Student: How does a minibinder grip a site that combines an exposed strand, with backbone hydrogen bonds to satisfy, and helices bearing both aromatic and acidic side chains?

The target is a BTB domain-containing protein from Serendipita: MSVDEYTIIADQDRFVITKDQLLSDPGNYFATYFLGDFEEAKSGAKELILHKEPLIIRLIQAHLRGYDVIPIPDSIVPSYMTKDGATQNLLKDAQYFGLTMLEDKIIAHLESQEVDPLPKATRSYKLAVSWE

The starting binder is: GEIEVRADPEELQRAYRRFVREQLPRIAAAQGFTFREYMTMVEIFAGQDPDDAEAEPVGERLKGKVRVTVEELPPQ

Structure prediction before any mutation:
Amino acid sequence: MSVDEYTIIADQDRFVITKDQLLSDPGNYFATYFLGDFEEAKSGAKELILHKEPLIIRLIQAHLRGYDVIPIPDSIVPSYMTKDGATQNLLKDAQYFGLTMLEDKIIAHLESQEVDPLPKATRSYKLAVSWE
Amino acid sequence: GEIEVRADPEELQRAYRRFVREQLPRIAAAQGFTFREYMTMVEIFAGQDPDDAEAEPVGERLKGKVRVTVEELPPQ
């Protein structure tokens, strides 16, 4: 039952995430590392050490477990960081870790606090990607 | 495998990110790249400006296994 568990280690803190939880935000860094086609997944790696603030990993874990982490509660923001700063830091890390669903939630939250966005650029592009 | 999208910059960036996260790992792993080398490619893709028609595709790193082109379209 628990053989599909994976651990992220940040500083001295351990964050356990199940396979189903890893897959809940598709295409993310952790799913690629643990479940993908690179050597770490093929060799059966179950742990990943990261040099990231443990708060960020805790919020990511909660997100992958299905909880709403936005807005970030004031009570968990470190004294050296503002709530807005913590939100911006989480956005940067959601982008880096490819947590697209979390990123979208953060962007939607930030946009709900703003005046209507400026008009979109009028340019358009053709992107073509092919691979074997 | 192929993707062709005609889009504004934001929709084009979303298509880029989807390819990079959903397809590129298998391609890179098959060519012997490590996870860290893949993440370097991800960071390069994230830094590309879809508004820059001179942006260089990542094809050199993938030895022709992936071809990426971006072309600015005339206004309609």

Tutor: It pairs both its strands with the target's strand and sets its helices against the aromatic patch. All structures and binding outcomes here are computed estimates, with nothing measured.

Student: The first step is A29T. Binder A29, in the first helix, touches target D37 and F38.

Tutor: Predicted binding is weaker. Threonine keeps both neighbors, but binder R21 loses its hydrogen bonds to the backbone of target Q95 and Y96, which may account for the drop.

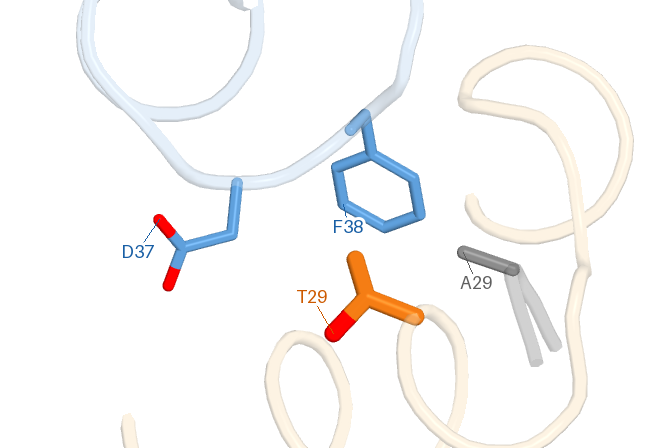
A29T beside target D37 and F38, with the old side chain gray, the new one orange and target residues blue. Here and below, any dashes link polar atoms that lie close in one sampled model; the text goes by what most predictions agree on, which may be fewer bonds.

Student: Next come E4F and L73N. Binder E4, in the first strand, forms a salt bridge with target K126; binder L73 lies along target S124, Y125 and K126.

Tutor: Predicted affinity decreases sharply. Phenylalanine touches target K126 and A128 but cannot pair charges. Asparagine adds a hydrogen bond to target S124 but leaves K126. Either swap could be responsible.

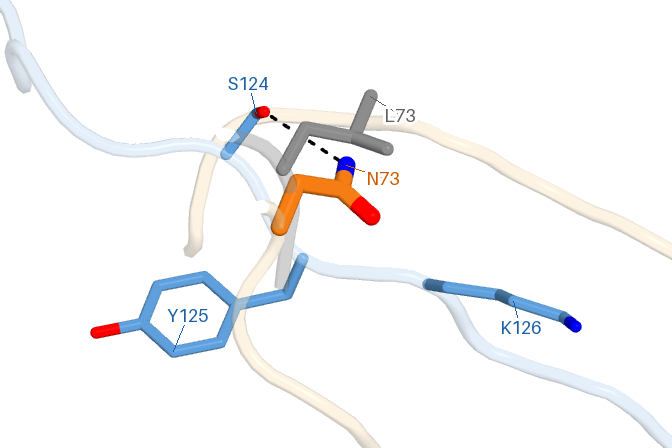
L73N with target S124, Y125 and K126.

Student: What about D8W with F35M? Binder D8 grazes target K120, R123 and S124, while binder F35, in the second helix, rests against target Y29, T32, Y33 and F38.

Tutor: That is a poorer predicted binder. Tryptophan reaches target T122, and methionine keeps all of phenylalanine's partners. Binder Q23 loses target W131, but the swaps' effects cannot be separated.

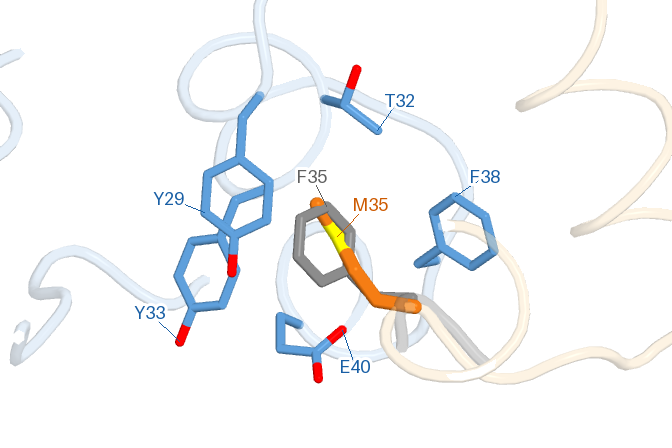
F35M among target Y29, T32, Y33, F38 and E40.

Student: And E4A alone, removing the binder's salt bridge to target K126?

Tutor: Predicted binding is about the same, so the start remains the running best. Alanine touches target A128 instead. That salt bridge seems dispensable, perhaps because exposed charges are already well hydrated.

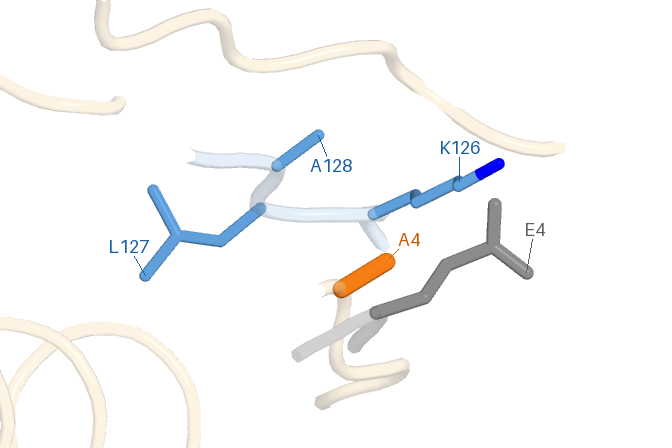
E4A near target K126, L127 and A128.

Student: Now L12F and F19V, in the first helix. Binder L12 contacts target Y125 and L127; binder F19 contacts target V129 and W131.

Tutor: Predicted affinity hardly changes, and neither is kept. Binder F12 holds the same partners, while V19 meets target L127. This face appears to tolerate some reshuffling of hydrophobic bulk.

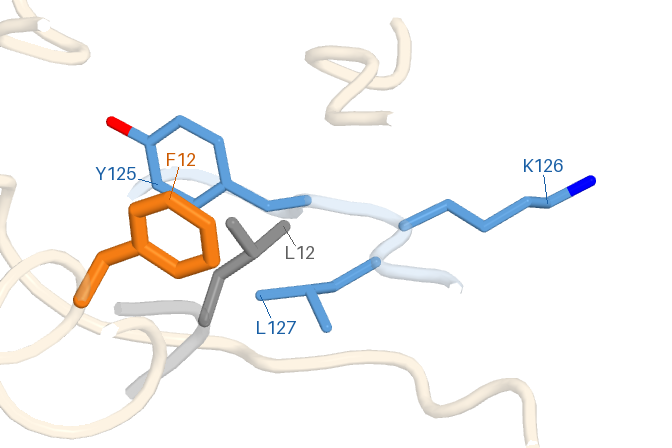
L12F alongside target Y125, K126 and L127.

Student: Then E43W and D51W? Binder E43 touches target Y96. Binder D51, in a loop, makes a salt bridge to target R123 and hydrogen bonds to Y125.

Tutor: The design is less likely to bind, by the model. Binder W43 still meets target Y96, but W51 finds no lasting partner. Losing aspartate's polar links is a plausible cause, though not an isolated one.

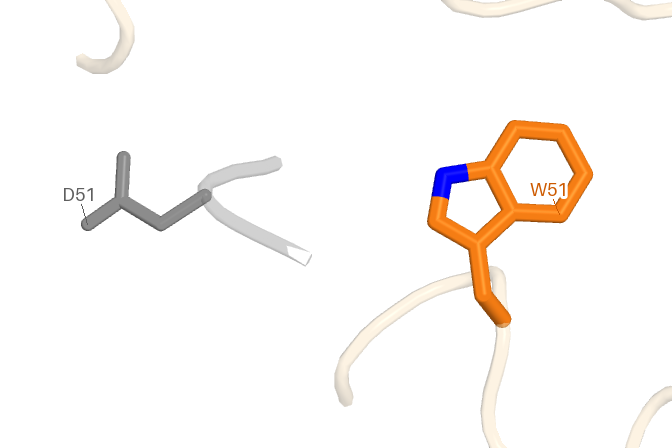
D51W, with the old binder laid onto the new pose and no target residue near enough to draw.

Student: Suppose F35Y comes with E43F. Binder F35 sits against target Y29, T32, Y33 and F38, and binder E43 against target Y96.

Tutor: Predicted binding is far weaker. The binder has no reliable placement, so there are no new contacts to interpret.

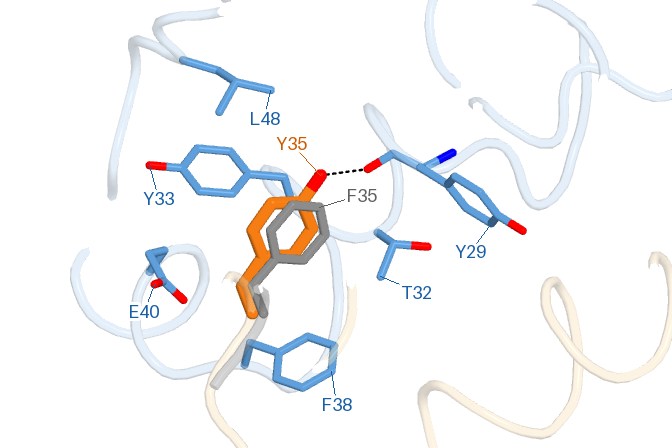
F35Y with target Y29, T32, Y33, F38, E40 and L48.

Student: What does F35A do, taking the binder's ring away from that same patch?

Tutor: Predicted affinity increases, and this becomes the running best. Alanine still touches target Y33 and F38, and its backbone hydrogen bonds to target E40. A small side chain probably lets the helix approach that acid. The first strand also slides: binder G1 pairs with target V129 instead of W131, and binder I3 with target L127 instead of V129.

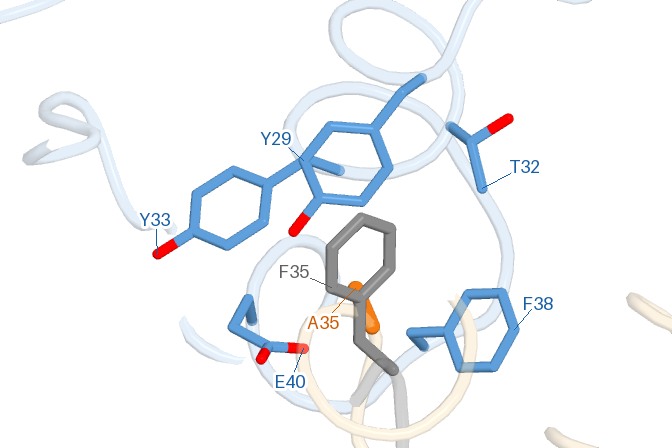
F35A amid target Y29, T32, Y33, F38 and E40.

Student: Next is E71D. Binder E71, in the second strand, pairs backbones with target K126.

Tutor: It makes a poorer predicted binder. That pairing survives, but the first strand slips back to its original alignment. Aspartate is shorter and generally suits strands less well, which may matter here.

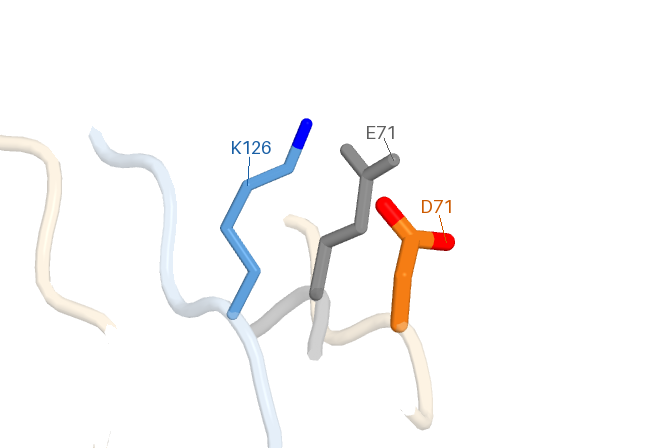
E71D next to target K126.

Student: And A35Y? Binder A35 touches target Y33 and F38 and bonds to target E40 through its backbone.

Tutor: Predicted affinity decreases steeply. Tyrosine hydrogen bonds to the backbone of target Y29 and touches T32, Y33 and F38, but the E40 bond disappears and the binder shifts. The ring likely takes too much room.

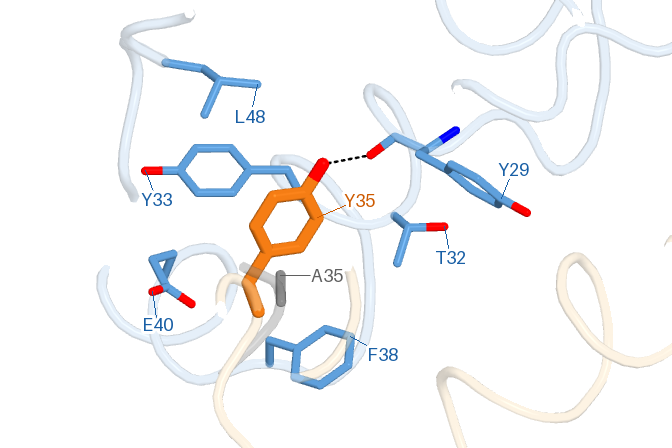
A35Y surrounded by target Y29, T32, Y33, F38, E40 and L48.

Student: How about R18H with M39G? Binder R18 touches target T100 and forms salt bridges with E103 and D104; binder M39 nestles against target Y29 and Y96.

Tutor: By the model, this design is much less likely to bind, and its position is uncertain. Histidine is mostly uncharged, while glycine removes hydrophobic packing and can loosen a helix. Either could contribute.

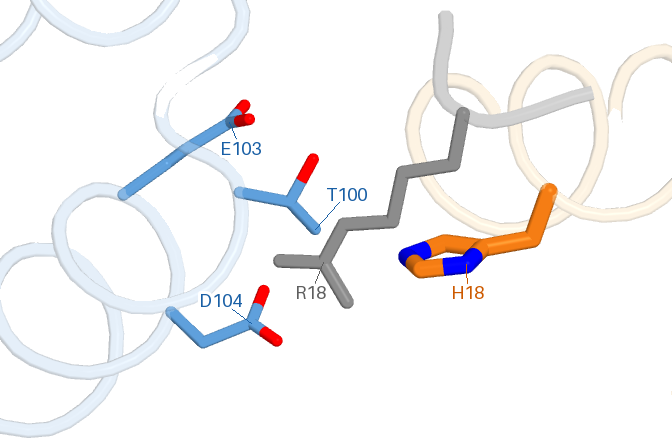
R18H facing target T100, E103 and D104.

Student: Now R18Q with G64K. Binder R18 again starts paired with target E103 and D104, and binder G64, in a loop, only brushes target E132.

Tutor: Predicted binding is weaker. Neither new residue holds a stable contact. Both replacements of binder R18 suggest that those acids favor a long, positive side chain, although neither came alone.

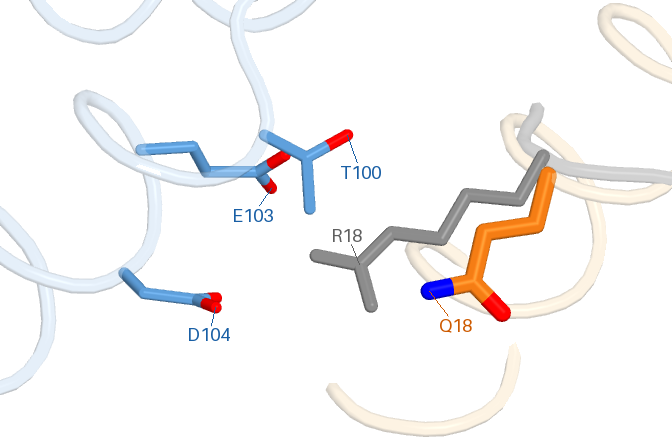
R18Q opposite target T100, E103 and D104.

Student: What of A29P and D52A? Binder A29 touches target D37 and F38; binder D52, in a loop, has no consistent partner.

Tutor: This is a better predicted binder, and both swaps join the running best. Proline keeps the same neighbors, and binder A52 stays out of contact. Elsewhere, binder R6 and R17 bond to the backbone of target T122 and Q95 respectively, and binder L24 meets target W131. A subtle change of shape may be at work, but neither swap can take sole credit.

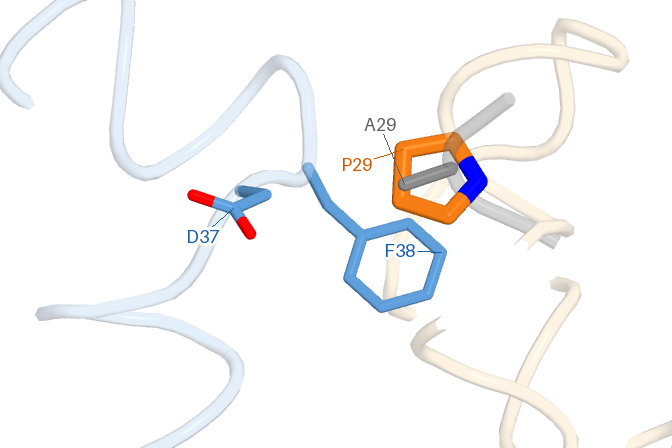
A29P against target D37 and F38.

Student: Then A35F restores the original ring, where binder A35 touches target Y33 and F38 and bonds to E40.

Tutor: Predicted binding becomes much weaker. Phenylalanine regains target Y29 and T32 but gives up the E40 bond, and binder R6 loses its bonds to target T122 and S124. Extra packing apparently cannot make up for holding the helix away.

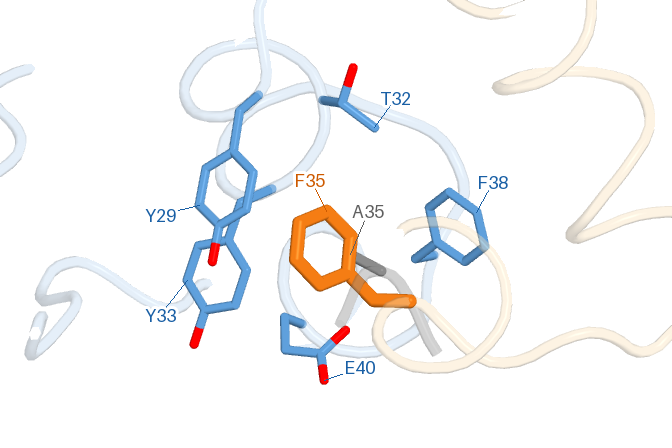
A35F with target Y29, T32, Y33, F38 and E40.

Student: And Q23E? Binder Q23, in the first helix, leans on target V129.

Tutor: There is a large decrease in predicted affinity. Glutamate loses that contact, and the first strand reverts to its original pairing. A charge is probably costly beside this hydrophobic surface.

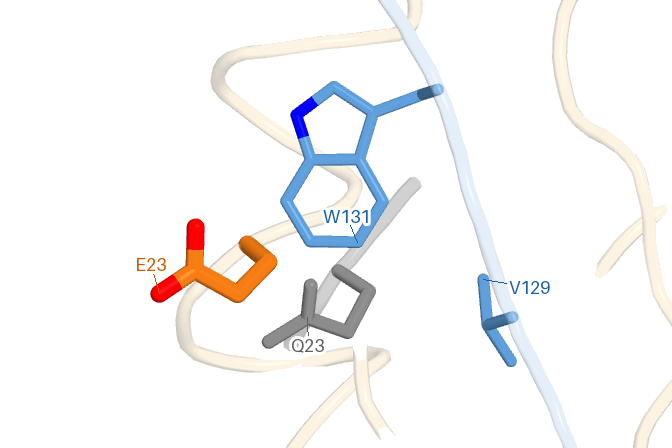
Q23E near target V129 and W131.

Student: What happens with Y38W? Binder Y38, in the second helix, lies against target Y29, T32 and F38.

Tutor: The model rates it less likely to bind. Tryptophan keeps those partners, while binder K65 gains contact with target W131 and binder L24 loses it. The larger ring may disturb the fit without reaching anything new.

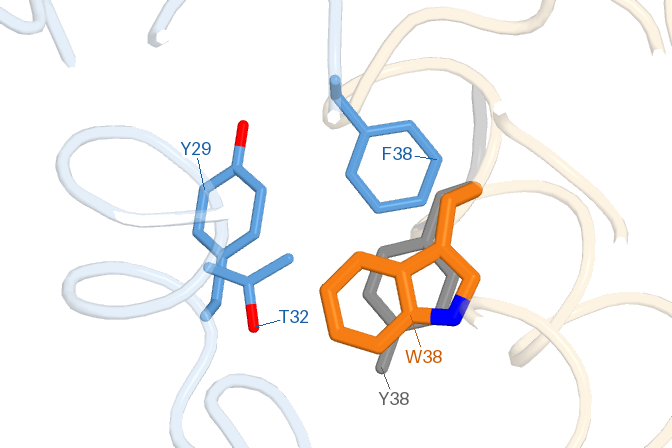
Y38W beside target Y29, T32 and F38.

Student: Now Q48L, in a binder loop with no persistent target contact.

Tutor: It is a far poorer predicted binder. Leucine makes no contact either, yet the first strand slides back and binder E2 loses its salt bridge to target K126. Local contacts do not explain why.

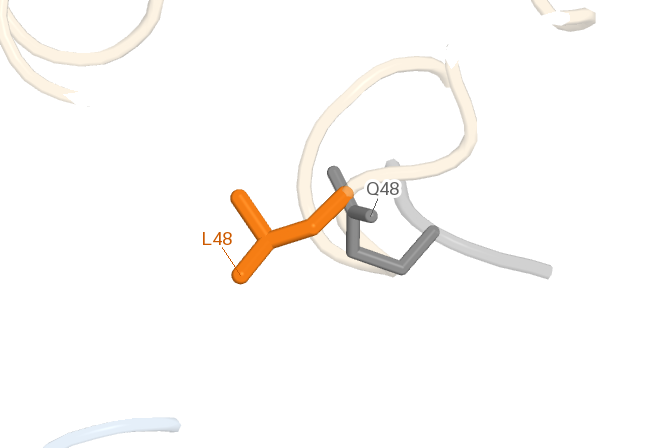
Q48L, with no target residue close enough to draw.

Student: Which design comes out best overall?

Tutor: The one carrying F35A, A29P and D52A. It has a confidently modelled interface and far stronger predicted binding than the start: GEIEVRADPEELQRAYRRFVREQLPRIAPAQGFTAREYMTMVEIFAGQDPDAAEAEPVGERLKGKVRVTVEELPPQ

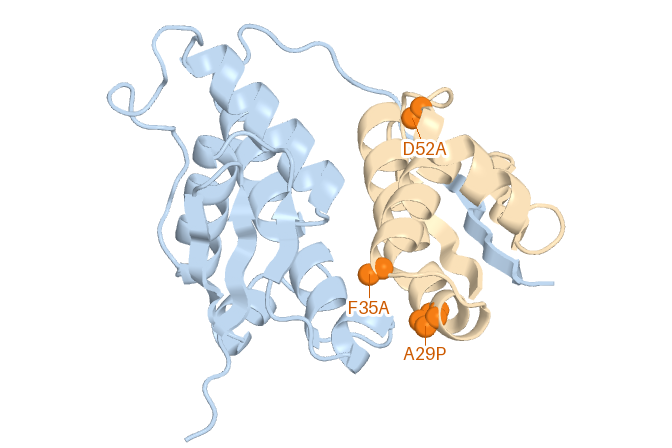
The final complex, with the target pale blue, the binder pale orange and side chains that differ from the start as orange spheres.

Student: So what does this target want from a binder?

Tutor: The predictions favor backbone pairing along target R123 to E132, with binder I3 opposite target L127 and glutamate rather than aspartate at binder 71. Hydrophobic side chains, such as binder L12, F19 and L24, cover target Y125, L127, V129 and W131.

At the aromatic patch, the clearest preference is for alanine at binder 35, whose backbone can reach target E40, with binder Y38 and M39 supplying the packing. Arginine at binder 18 appears to suit target E103 and D104, and proline at binder 29 is favored in company with alanine at 52.

The predictions argue against aromatic rings at binder 35, tryptophan at 38, threonine at 29, negative charge at 23 and leucine at 48, even though that last position lies outside the interface.